# Substitutions in a nanobody against a MYM-type domain-containing protein

The target is a MYM-type domain-containing protein from Ligilactobacillus salivarius.

Target sequence: MMVEKNKFCKNCGKEIVNKYYYLDEDLLDKEKVFCSINCLFRNMLKTGKIEEITVKDYCKDGLSAICKSCNKEYFASDNELRKNKKLIVDRNGNEFCNADCCIDYYINTDEIILGRI

Starting nanobody, numbered sequentially along the chain: EVQLVESGGGLVQPGGSLRLSCAASGRAQPIRVMAWYRQAPGKGRELVAGITDDGRTDYADSVKGRFTISRDNAKNTLYLQMNSLRPEDTAVYYCAAAVIKGPNDDFSRPSGYPYWGQGTLVTVSS

Predicted complex (target, then binder):
């Protein structure tokens, strides 16, 4: 009988007892597992897979960002409230309104995978 | 989608110079991180130099003082000026790009770059 090692969330350190989440690109890295989507998302920020950046800092003049999930468009020339909004951008250049849009996209494209113990 | 095309490789004698270019296309928004990697026969890919859109750079120890990385942000074009070339610089040189910066300006992780060119061969030989 083999003794299987317990899994621990890479973000918060808690023992995983039932379900866990991981990025498809990290399939072979068995230590990059997370107890929740929120922990996975926080780790994506920490490790630079995604970045929060304001519209004004991200968009050059005359260009826009378009949320990959909901298609809302943002311009550097927008009013003060909209140009200071923080977007989520990934290393491929996919742009998202917020964490929910980013997570929805990654789930719907099978980039976030559910695992079970 | 970003496409990267390198140019400027070739055969050069020791002590010579070459200038590599990498043209990025397919995206109008700035590409925040670009880097040169190289791969010698039988070895893994290694960082040569990296640069961010705001001008931060880092170099491998083996090329410091001999190589200079630069970029033209308006054209999304990356350059590597290679001086005082040595036989150990012989490799295929690759351009790599990521749309966002990684944490702590760490250019040295190949898995952090979704986009790669096909490479340009540099041979330093007598």

All structures and binding changes here are a model's predictions, not measurements.

## 1. P30I

P30, in the binder's CDR1, rests against target K60. If P30I were made, binding would probably be compromised, so the starting design remains the parent.

The model cannot place this variant with confidence. Proline restricts the backbone and may give the loop a shape that isoleucine does not maintain.

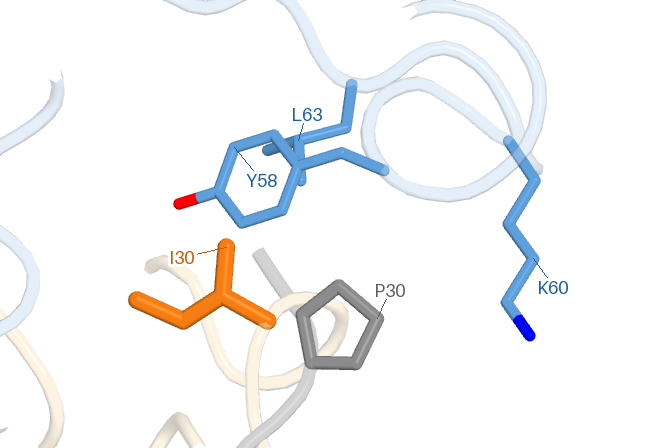
P30I near target Y58, K60 and L63, with the old side chain gray, the new one orange and target residues blue. Here and below, any dashes link polar atoms that lie close in one sampled model; the text goes by what most predictions agree on, which may be fewer bonds.

## 2. R32Y

R32 of CDR1 only grazes target I53 and D57. Per the model, R32Y probably impairs recognition of the target, and arginine stays.

No reliable pose emerges, and such light contacts do little to explain the loss. Attraction between arginine and the acidic target D57 may contribute.

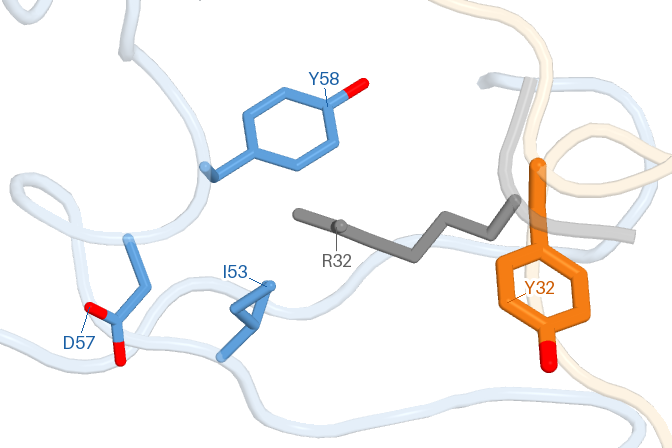
R32Y beside target I53, D57 and Y58.

## 3. I100G

In CDR3, I100 nestles among target I50, E51, V89, D90 and R91. Of the two, the parent and the I100G variant, the better predicted binder is the parent.

The variant's placement is uncertain. Glycine probably leaves a partly hydrophobic patch uncovered while also loosening the loop.

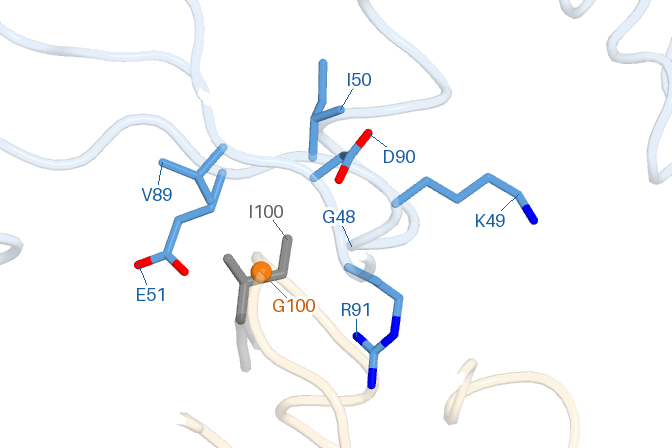
I100G laid onto the parent's pose, near target I50, E51, V89, D90 and R91.

## 4. P103N

P103 of CDR3 lies against target T47 and G48. Predicted affinity after P103N is improved, and this variant becomes the parent.

N103 still touches target T47 and adds a hydrogen bond to the backbone of target K46. Proline's side chain cannot make that bond, which may explain the gain.

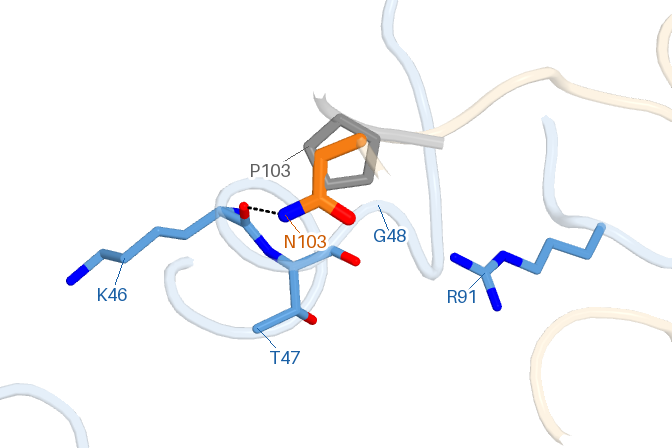
P103N with target K46, T47, G48 and R91.

## 5. G112N

G112 of CDR3 makes only marginal contact with target R91. With G112N, modelled binding improves, and the substitution is carried forward.

N112 lies against target R91 and hydrogen-bonds to it, while the backbone of binder G102 gains a hydrogen bond to target E51. A small amide seems a good partner for this arginine.

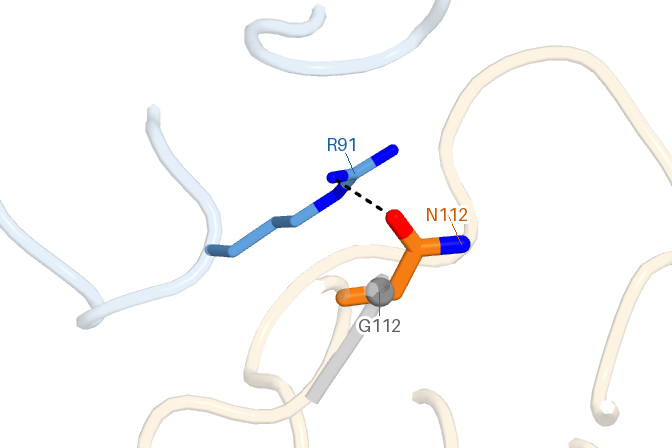
G112N next to target R91.

## 6. Q29D

Q29 of CDR1 touches target Y58 and L63 and hydrogen-bonds to the target backbone at K60 and S64. If Q29D were made, binding would probably be severely compromised, so glutamine stays.

There is no dependable pose to inspect. Aspartate is shorter, negatively charged and lacks glutamine's hydrogen-bond donor, so it plausibly cannot keep those backbone bonds.

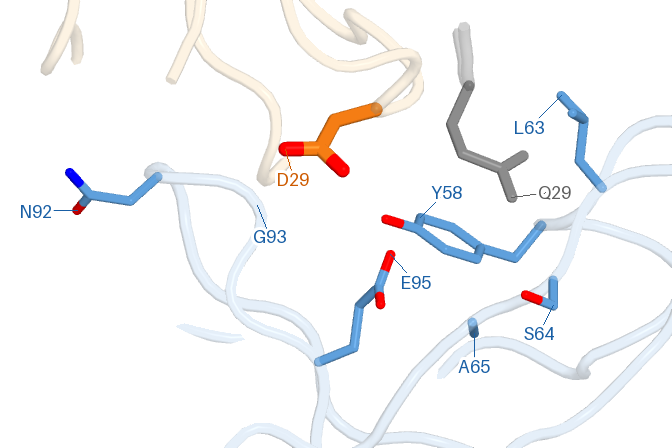
Q29D overlaid on the parent's pose, near target Y58, L63, S64 and E95.

## 7. P30R

In the parent, now carrying P103N+G112N, P30 of CDR1 still leans on target K60. Per the model, P30R probably impairs recognition greatly, and the parent is kept.

The model does not settle on a bound arrangement, so contacts cannot explain the drop. As with isoleucine, losing proline's rigidity may go uncompensated in this parent.

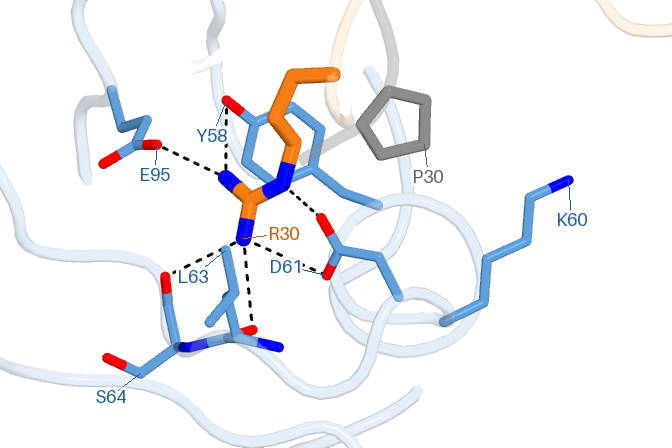
P30R among target Y58, K60, D61, L63, S64 and E95.

## 8. R27M

R27 of CDR1 hydrogen-bonds to target Y58 and forms a salt bridge with target E95. Between the parent and the R27M variant, the better predicted binder is the parent, by far.

The variant cannot be positioned reliably. Methionine is long but uncharged and nonpolar, so it presumably gives up both interactions.

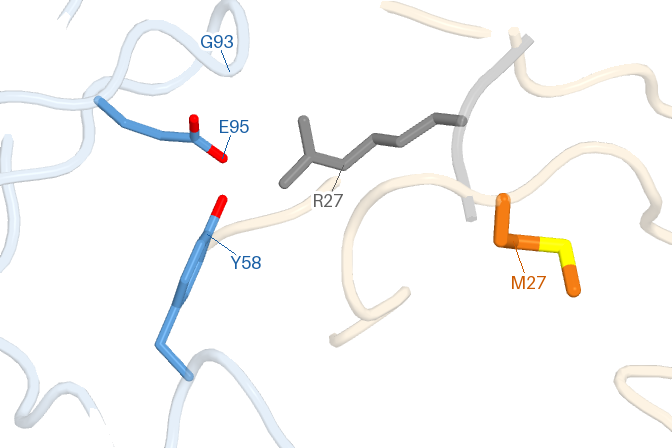
R27M near target Y58, G93 and E95.

## 9. I100Q

I100 of CDR3 covers target I50, E51, V89, D90 and R91. Expected affinity after I100Q is sharply reduced, and isoleucine is retained.

The bound geometry is unresolved. Since glycine also loses ground, the site seems to need bulk that is nonpolar, and an amide is a poor match for target I50 and V89.

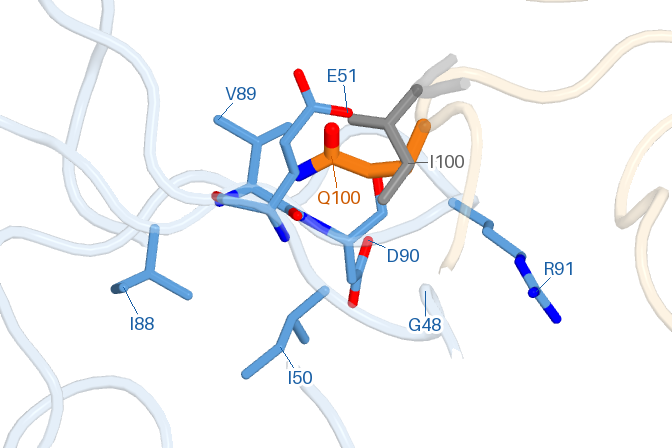
I100Q superimposed on the parent's pose, near target I50, E51, V89, D90 and R91.

## 10. Y115Q

Y115 of CDR3 sits against target N92 and hydrogen-bonds to its backbone. With Y115Q, predicted binding weakens greatly, so tyrosine stays.

The model offers no trustworthy pose. Glutamine can form hydrogen bonds, but probably cannot replace tyrosine's reach and broad, rigid ring.

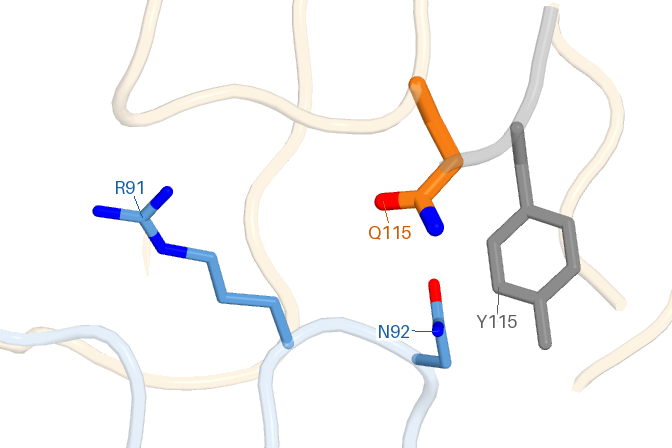
Y115Q beside target R91 and N92.

## 11. N112W

N112 of CDR3 touches target R91 and shares a hydrogen bond with it. If N112W were made, binding would probably suffer, and asparagine is kept.

W112 contacts target G48 and R91, but its hydrogen bond to R91 comes from the backbone. Binder G102 also loses its bond to target E51. Extra surface apparently does not make up for a well-placed polar side chain.

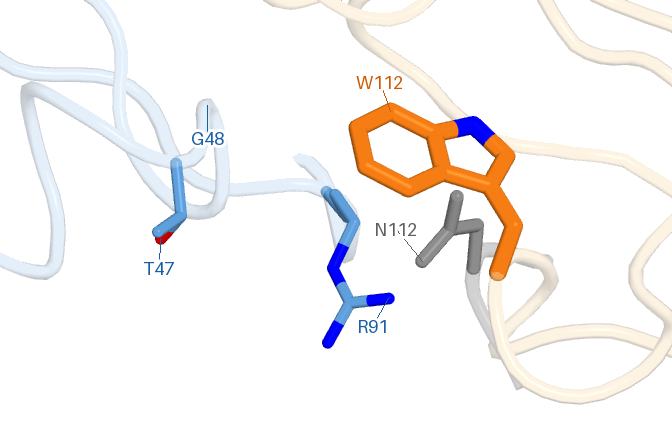
N112W with target T47, G48 and R91.

## 12. R27K

R27 of CDR1 links to target Y58 by a hydrogen bond and to target E95 by a salt bridge. Per the model, R27K probably impairs recognition severely, so arginine remains.

K27 keeps the salt bridge but hydrogen-bonds to the backbone of target G93 in place of Y58. Binder Q29 and P30 both lose contact with target K60. Charge alone seems insufficient, and arginine's longer, forked side chain may help position the loop.

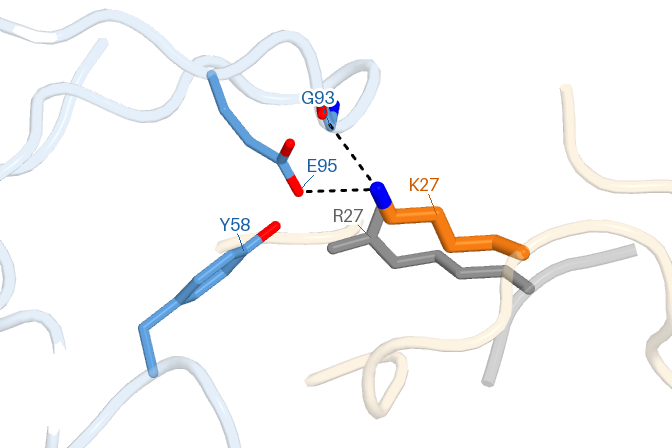
R27K alongside target Y58, G93 and E95.

## 13. V99F

V99 of CDR3 pairs backbone to backbone with target R91 and fits against target R91, N92 and G93. Of the parent and the V99F variant, the parent is expected to bind better and is kept.

F99 preserves those contacts, and binder R27, I100 and S111 gain contacts with target G93, K49 and R91, respectively. However, binder R27 and Q29 lose hydrogen bonds to target Y58 and K60, and binder A28 leaves target L63. The larger ring may shift the binder at CDR1's expense.

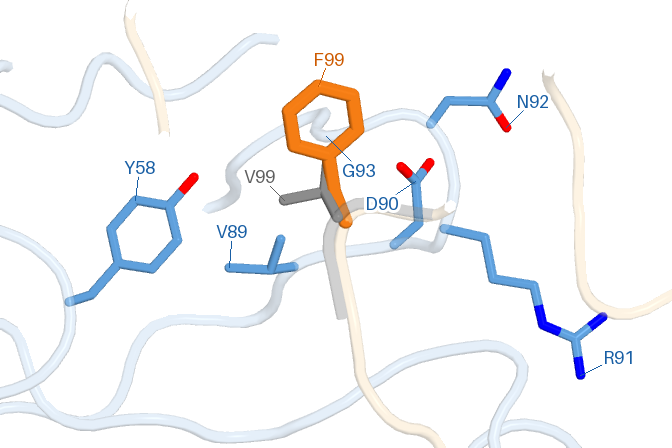
V99F near target Y58, R91, N92 and G93.

## 14. R27H

R27 of CDR1 engages target Y58 and the acidic target E95. Computed affinity after R27H is greatly reduced, leaving the parent in place.

No convincing pose results. Histidine is shorter and mostly neutral, and together with methionine and lysine it suggests that both arginine's charge and its shape matter.

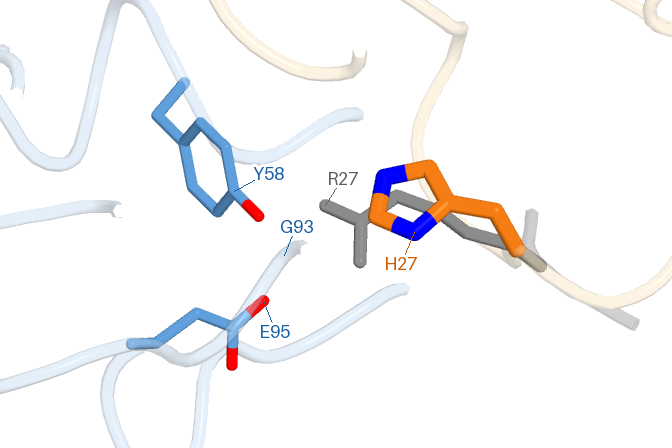
R27H with target Y58, G93 and E95.

## 15. P114E

P114 of CDR3 presses against target R91 and N92. With P114E, modelled binding weakens sharply, and proline stays.

The variant's position is in doubt. Even with a target arginine nearby, a flexible acid seems a poor replacement for a compact ring that also stiffens the loop.

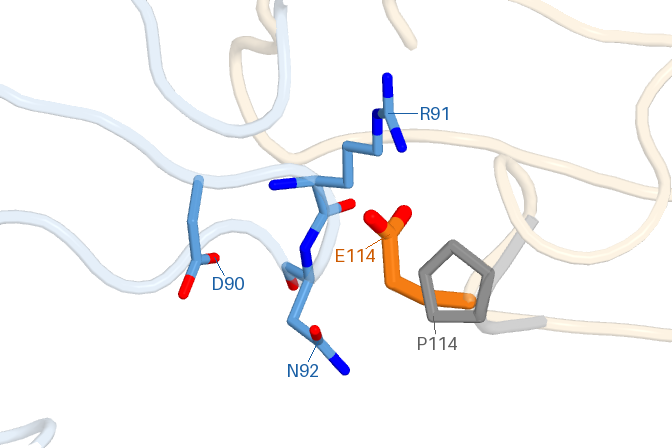
P114E laid onto the parent's pose, beside target D90, R91 and N92.

## 16. K101F

K101 of CDR3 just brushes target E51. If K101F were made, binding would probably be improved, so this variant becomes the parent.

F101 only skims target E51 and R91, too little to explain the gain. Elsewhere, binder D105 gains a salt bridge with target R91, while binder G102 loses its bond to target E51 and binder N103 lets go of target K46 and T47. The benefit may be indirect, through a rearranged CDR3.

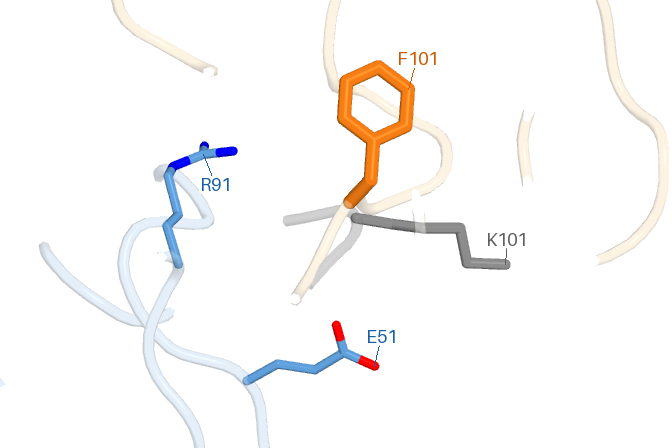
K101F near target E51 and R91.

## 17. P30R

In the parent carrying K101F+P103N+G112N, P30 of CDR1 rests on target K60. Per the model, P30R probably enhances recognition, and it is carried forward.

R30 forms salt bridges with target D61 and E95, hydrogen-bonds to the target backbone at Y58, L63 and S64, and lies along target Y58 and L63. Binder R27 pairs with target E95 but loses its bond to target Y58. Binder A28 and Q29 lose contact with target L63 and Y58, respectively.

This polar network probably outweighs the loss of proline. The same substitution fares far worse in variant 7, whose parent differs only in lacking K101F. Its predicted value therefore depends on a residue in another loop, though the contacts do not show how.

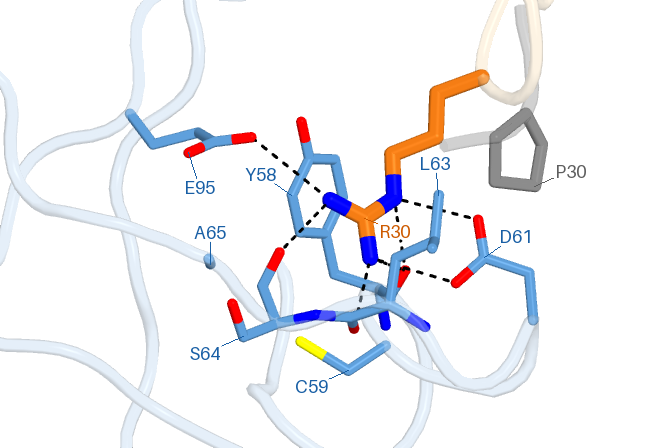
P30R among target Y58, D61, L63, S64 and E95.

## The best design and what the target favors

The best design carries P30R+K101F+P103N+G112N. It is predicted to bind far better than the start, and its interface is modelled with confidence.

Final sequence: EVQLVESGGGLVQPGGSLRLSCAASGRAQRIRVMAWYRQAPGKGRELVAGITDDGRTDYADSVKGRFTISRDNAKNTLYLQMNSLRPEDTAVYYCAAAVIFGNNDDFSRPSNYPYWGQGTLVTVSS

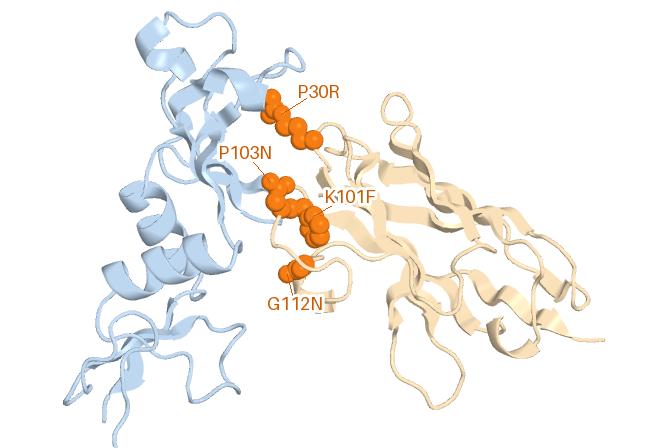
The final complex, with the target pale blue, the binder pale orange and side chains that differ from the start as orange spheres.

The predictions favor a CDR3 gathered around target R91 and N92. Binder I100 supplies nonpolar bulk near target I50 and V89, and a modestly sized V99 pairs with the target backbone. The binder's small amide N112 and acidic D105 engage target R91, while the rings of binder P114 and Y115 lie against target N92. Asparagine is favored over proline at binder position 103, although its contacts do not persist in the final design.

In CDR1, the predictions favor glutamine at 29 against target L63, arginine at 27 facing target E95, and arginine at 30 facing target D61 and E95, provided binder F101 is present. They argue against replacing binder R27, even with lysine, placing acids at 29 or 114, putting large aromatics at 99 or 112, or trading away R32, I100 or Y115.